Designing a nanobody against a Halapricum acetyltransferase

The target is a GNAT family acetyltransferase from Halapricum.

Target sequence: MTVREIRADDRDRLREIQQAVLSDPSPSVLAAALDGPLFGLVAEDSGAVVGYLLAVIGETRTYVPELAVAADTQRRGHGSALLAAAIDRLCERSVRTVRLTTRADDPAARAFYEQQGFESVERIPDHYDDADGVVYERRIDG

Starting nanobody, numbered sequentially along the chain: QVQLVESGGGLVQVGGSLRLSCVVSGSDFTLDSIGWYRQAPGKRREMVADIYAVNYALYAGSVKGRFTISRDNAKKTSYLQMNNVKPEDTGVYYCRLDSPEYYWGQGTQVTVSS

Co-folded model of the target and the binder:
Amino acid sequence: MTVREIRADDRDRLREIQQAVLSDPSPSVLAAALDGPLFGLVAEDSGAVVGYLLAVIGETRTYVPELAVAADTQRRGHGSALLAAAIDRLCERSVRTVRLTTRADDPAARAFYEQQGFESVERIPDHYDDADGVVYERRIDG
Amino acid sequence: QVQLVESGGGLVQVGGSLRLSCVVSGSDFTLDSIGWYRQAPGKRREMVADIYAVNYALYAGSVKGRFTISRDNAKKTSYLQMNNVKPEDTGVYYCRLDSPEYYWGQGTQVTVSS
């Protein structure tokens, strides 16, 4: 398993993963990572792209709008590897915090982020069609 | 010292529009993240919108599609464009800057009337 930066020829595979696994996918955000200003990482397993992470990197704070892993490869540590690789790269910058939002009614996702050192810091009412969003934050030591 | 001043609040008819402004002074940093919050009478303050680098924005579900957060880093100003307002949008609107500490404005009242 390897983690690398996103490339333009990942486009079709990443769109497939996005639409298959995310309940609120954003094609425009994925396009921004492929073509322009957003940062992106992909996870490869046995030569196949199996997941990705997108990041909006500011001077002191980063937001992760999407983290997705193909359904047939979930629970193999790809999500943890993507997040760890992102944190490592952010430690090399002046970034002090990372934030993301997940569904309030998804205990597995919440447990995953809490195990990765994130804490819930805010609730966004009805952020998803049928659920609140919970904003998680992790501090990055400078 | 960092100060945030909201303006643009007032009385607005149901279905109408209003634009709020938040001017930040006393900081040399680019606005990495600035957000808008609101508090209705007798309720907790809740997030309305937040904006990150490259104008990536988050919205509360009740305002998605009706409100737009934006910023002008040269003017150190964030805007909240409120369209198609509803009675439940009534409250005091605050801006918050997260850089490097949390800073809050004093708030501006928005009242939606029919």

All structures and changes in binding described here are computed predictions, not measurements.

Trial 1 makes L58→S and R96→L in the starting binder, our first baseline. Binder L58 rests against target Y63 and H127, while binder R96 forms a salt bridge with target E122 and lies near target R99. Is the target predicted to be held more firmly?

Prediction: No, far less firmly. No reliable pose emerges, so it is only an inference that the lost packing and salt bridge are responsible.

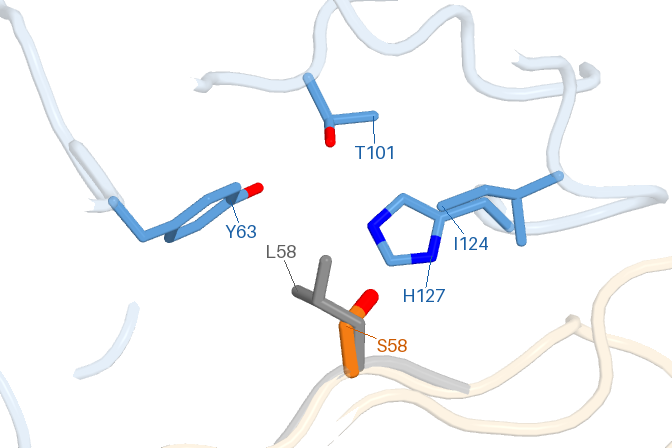
Binder L58→S, overlaid on the earlier pose, with the old side chain gray, the new one orange, and target Y63, T101, I124 and H127 blue. In every panel, a dashed line is a polar contact in that particular model; only those that persist from model to model count as bonds in the text.

Trial 2 makes Y52→H and D98→N. Binder Y52 lies against target R61 and Y63, and binder D98 forms salt bridges with target R61 and R99. Is this an upgrade?

Prediction: No, a large downgrade. The variant cannot be placed with confidence. Neutralizing an acid beside arginines could be costly, as could shrinking the aromatic ring.

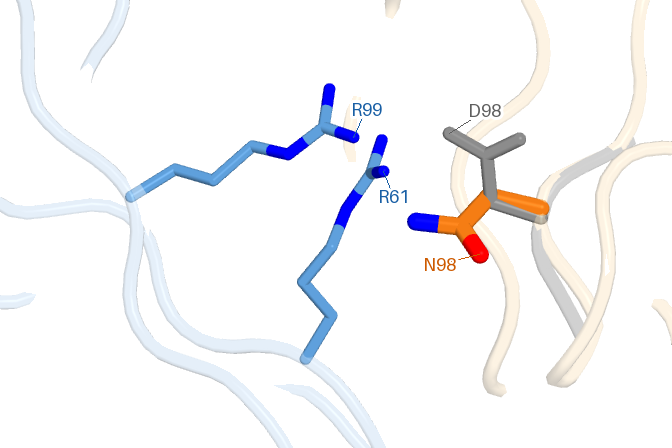
Binder D98→N, overlaid on the earlier pose, with target R61 and R99.

Trial 3 makes F29→D, V54→F and P100→D. Binder F29 has no lasting contact, V54 touches target P37, and P100 grazes target R96. How does predicted affinity change?

Prediction: It rises, and all three mutations enter the baseline. F54 reaches target L38 as well as P37, while the new aspartates make only glancing contact. Binder D50 gains a salt bridge to target R99, and the binder I51 backbone bonds to target R61. The ring may cover the hydrophobic loop better, though its contribution is not isolated.

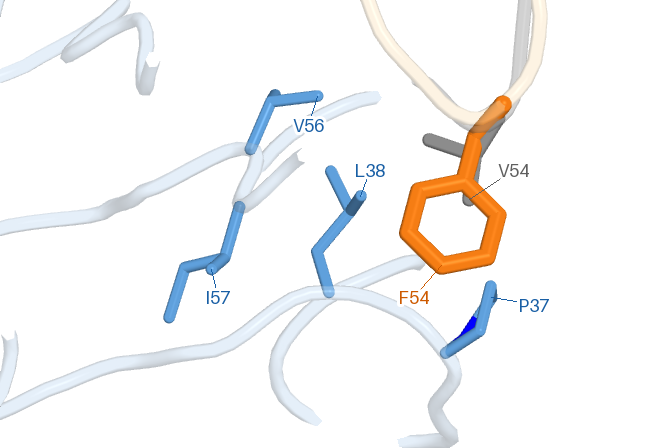
Binder V54→F with target P37, L38, V56 and I57.

Trial 4 makes A53→T, L58→K and Y102→E. Binder A53 brushes target V56, I57 and G58; L58 meets target Y63, I124 and H127; and Y102 hydrogen bonds to target R99 and E137. Is the modelled grip firmer than the baseline's?

Prediction: No, it is far weaker, and the pose is uncertain. One possible cause is placing lysine's charge against a largely nonpolar patch.

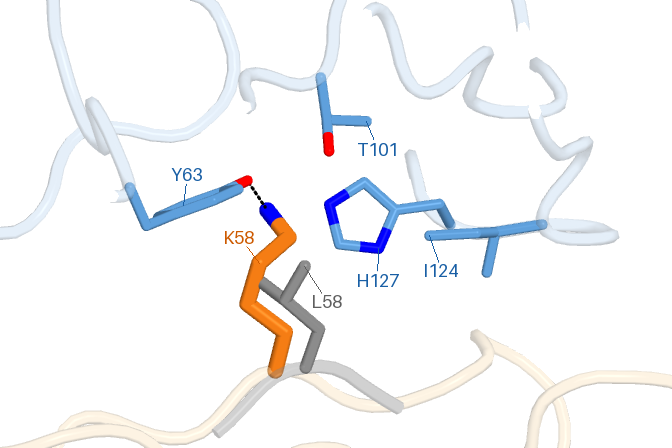
Binder L58→K with target Y63, T101, I124 and H127.

Trial 5 makes L58→I and D98→Y. Binder L58 occupies that same patch, and D98 pairs with target R61 and R99. Do these mutations make an upgrade?

Prediction: No, a downgrade. I58 keeps only target Y63. Y98 lies against target T60, R61, R96 and T97 but forms no salt bridges. Leucine's shape and aspartate's charge may both matter.

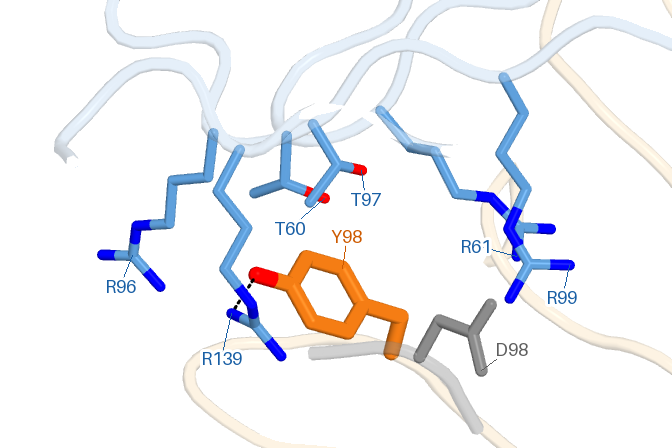
Binder D98→Y with target T60, R61, R96, T97, R99 and R139.

Trial 6 makes D29→E, Y52→M and D98→E. Binder D29 skims target T60 and R96, Y52 covers target R61, T62 and Y63, and D98 bridges target R61 and R99. What happens to predicted affinity?

Prediction: It falls sharply. E29 has no stable contact and M52 retains only target Y63. E98 keeps the salt bridges but approaches the like charge of target E137, and the bonds gained in trial 3 disappear. Reduced packing and a longer acid may unsettle the fit around target R61.

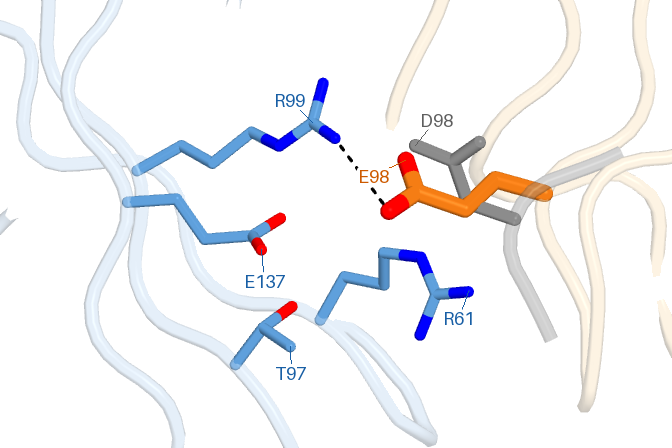
Binder D98→E with target R61, T97, R99 and E137.

Trial 7 makes T30→G and Y59→F. Binder T30 touches and hydrogen bonds to target E59, while binder Y59 bonds through its backbone to target H127. Should we expect firmer binding?

Prediction: Yes, firmer, and both mutations join the baseline. F59 keeps the backbone bond, which needs no hydroxyl. G30 only grazes target E59, and binder D29 gains a salt bridge with target R96, although binder D98 nears target E137. Glycine's flexibility may let the CDR1 loop form that bridge.

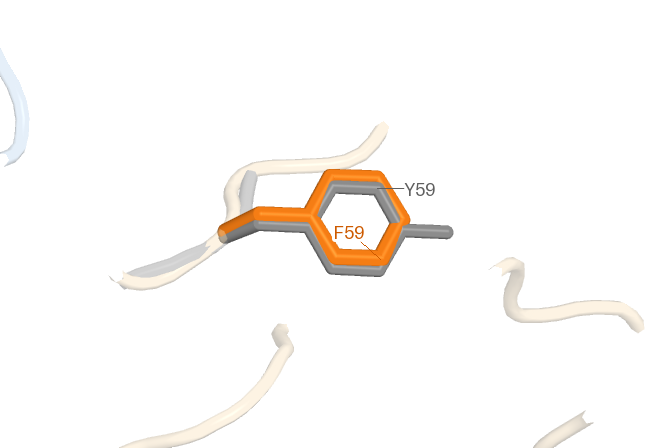
Binder Y59→F, with no target residue near enough to be drawn.

Trial 8 makes D32→A, I34→R and D50→F. Binder D32 bonds through its backbone to target R61, I34 brushes that arginine, and D50 forms salt bridges with target R61 and R99. Is this set an upgrade?

Prediction: No, a large downgrade. None of the new residues keeps a stable contact, and target R61 trades binder I51 and Y52 for S99 and Y102. Position 34 usually faces a nanobody's core, so arginine there may distort the fold.

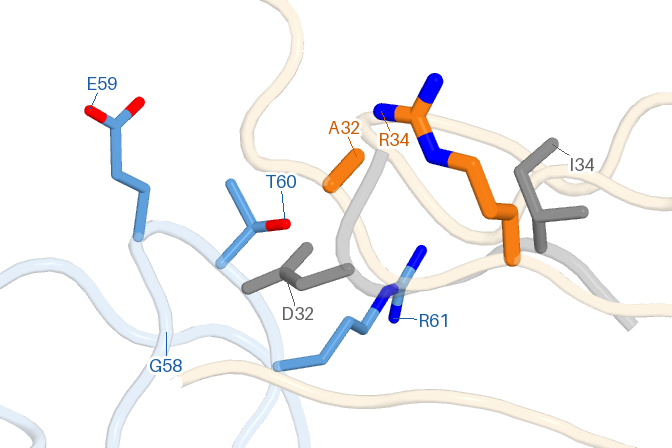
Binder D32→A and I34→R with target G58, E59, T60 and R61.

Trial 9 makes S33→N, A53→G and Y56→F. Binder S33 rests on target R61, A53 skims target V56 to G58, and Y56 nestles among target V29, V56, Y63 and P65. How does predicted affinity respond?

Prediction: It falls steeply. The binder adopts another pose, with F56 on target R61, T97 and R99, N33 grazing target H127 and G53 grazing target I124. These contacts do not reveal which mutation causes the move.

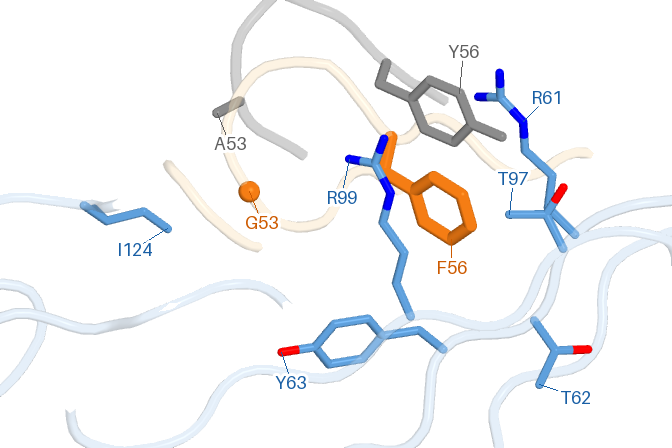
Binder Y56→F and A53→G, with the old binder overlaid on the new pose, beside target R61, T62, Y63, T97, R99 and I124.

Trial 10 makes D32→F, I51→L and Y102→I. The backbones of binder D32 and I51 bond to target R61, and Y102 hydrogen bonds to target R99. Does the predicted hold tighten?

Prediction: No, it loosens greatly. All three positions lose steady contact, and binder D29 loses its bridge to target R96. Isoleucine cannot replace tyrosine's hydroxyl, and phenylalanine may fit poorly beside the polar target loop.

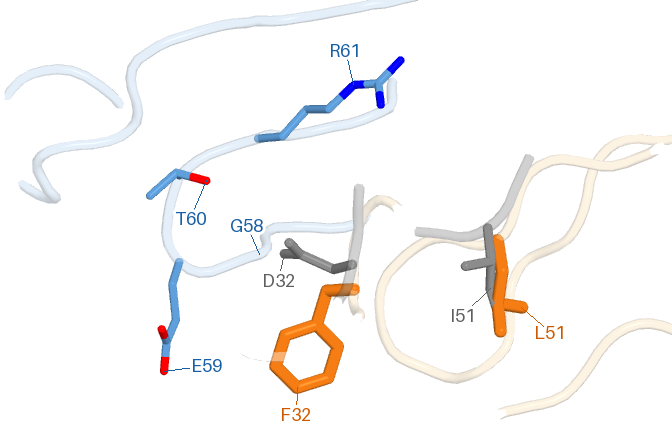
Binder D32→F and I51→L with target G58, E59, T60 and R61.

Trial 11 makes S33→Q, F59→T and D98→Y. Binder S33 touches target R61, the F59 backbone bonds to target H127, and D98 pairs with target R61 and R99. Would you call this an upgrade?

Prediction: No, a downgrade. Q33 and T59 preserve their contacts, and Y98 hydrogen bonds to target E137 and R139. However, binder positions 50 and 98 both lose their salt bridges, so the new bonds probably fail to compensate for unpaired target arginines.

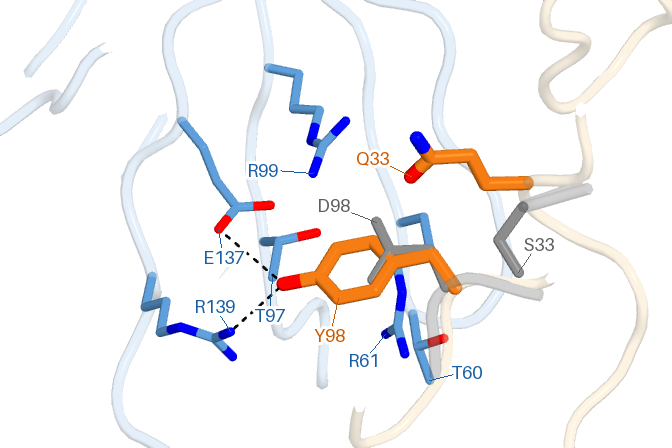
Binder D98→Y and S33→Q with target T60, R61, T97, R99, E137 and R139.

Trial 12 makes D32→S and D50→S. Binder D32 offers target R61 a backbone bond, and D50 pairs with target R61 and R99. Where does predicted affinity go?

Prediction: It holds about steady, and the baseline stays. S32 merely brushes target T60 and S50 has no lasting contact, while binder F54 gains target V56 and the binder D98 backbone bonds to target R61. The D50 salt bridges therefore seem dispensable, perhaps because other contacts compensate.

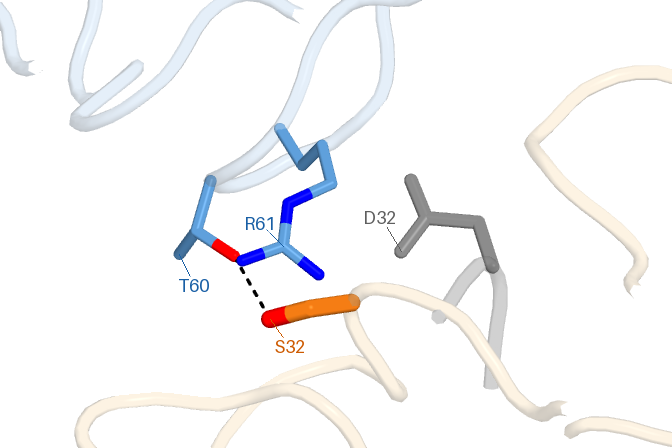
Binder D32→S, with the old binder overlaid on the new pose, beside target T60 and R61.

Trial 13 makes D32→Q, Y52→W and Y56→V. Binder D32 bonds to target R61, Y52 lies on target R61, Y63 and R99, and Y56 sits among target V29, V56, Y63 and P65. Is the target expected to be bound more firmly?

Prediction: No, much less firmly. Q32 meets target G58, W52 covers target V56 and R61 to Y63, and the new valine keeps the tyrosine's partners. Binder D29 and D50 lose their salt bridges. Tryptophan may crowd its neighbors, and valine may fill its site less completely.

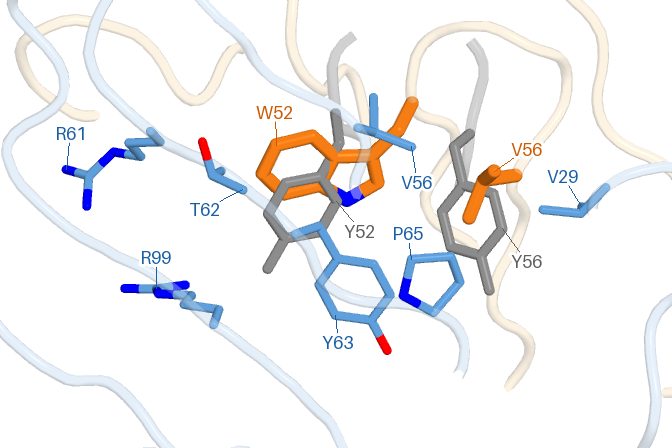
Binder Y52→W and Y56→V with target V29, V56, R61, T62, Y63, P65 and R99.

Trial 14 makes D50→R, Y52→E and E101→D. Binder D50 pairs with target R61 and R99, Y52 lies against those arginines and target Y63, and E101 has no stable contact. Is this combination an upgrade?

Prediction: Yes, an upgrade, and it becomes the baseline. The contacts explain this poorly: R50 sits near the like charge of target R99, E52 touches only target Y63, and binder D98 loses its salt bridge to target R61. Binder D32 does gain packing against target E59 and a bond to the target T60 backbone, so a better seated CDR1 may contribute.

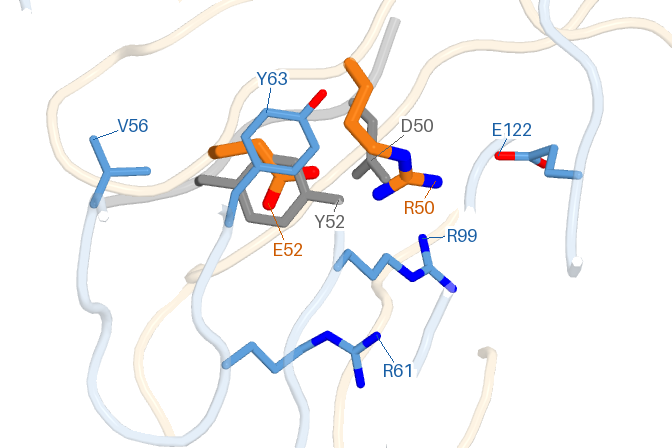
Binder Y52→E and D50→R with target V56, R61, Y63, R99 and E122.

Trial 15 makes F54→A, Y56→F and Y102→W. Binder F54 covers target A32, L38 and V56; Y56 meets target V29, V56, Y63 and P65; and Y102 hydrogen bonds to target R99. What becomes of predicted affinity?

Prediction: It falls. A54 retains only target V56, F56 keeps the same partners, and W102 exchanges the hydrogen bond for contact with target V121. Lost hydrophobic coverage and hydrogen bonding may outweigh a new salt bridge between binder D100 and target R96.

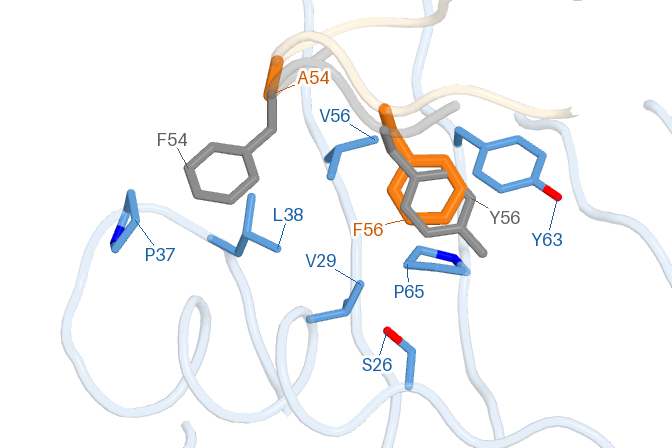
Binder Y56→F and F54→A with target S26, V29, P37, L38, V56, Y63 and P65.

The best design comes from trial 14 and carries F29→D, T30→G, D50→R, Y52→E, V54→F, Y59→F, P100→D and E101→D. It is predicted to bind far better than the start, with a confidently modelled interface.

Final sequence: QVQLVESGGGLVQVGGSLRLSCVVSGSDDGLDSIGWYRQAPGKRREMVARIEAFNYALFAGSVKGRFTISRDNAKKTSYLQMNNVKPEDTGVYYCRLDSDDYYWGQGTQVTVSS

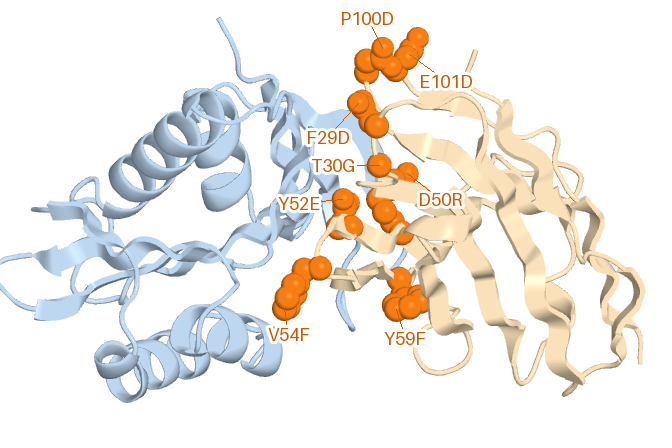
The final complex, with the target pale blue, the binder pale orange and side chains that differ from the start as orange spheres.

Because every trial combines mutations, preferences at single positions remain inferences. The predictions favor a hydrophobic CDR2 face: phenylalanine at binder 54 against target A32, L38 and V56, tyrosine at 56 against target V29, V56, Y63 and P65, and leucine at 58 against target Y63, I124 and H127.

Around that face they favor polar partners: binder D98 and Y102 for target R99, binder Y37 and R96 for target E122, and binder D29 for target R96. Glycine at binder 30 and a small polar residue at 32 suit the target loop around E59, while binder 59 works through its backbone. Arginine at binder 50 and glutamate at 52 are supported only together, alongside D101.

The predictions disfavor combinations that replace binder L58, D98, Y56 or Y102, even conservatively, and those that shrink F54, enlarge position 32 or put a charge at 34.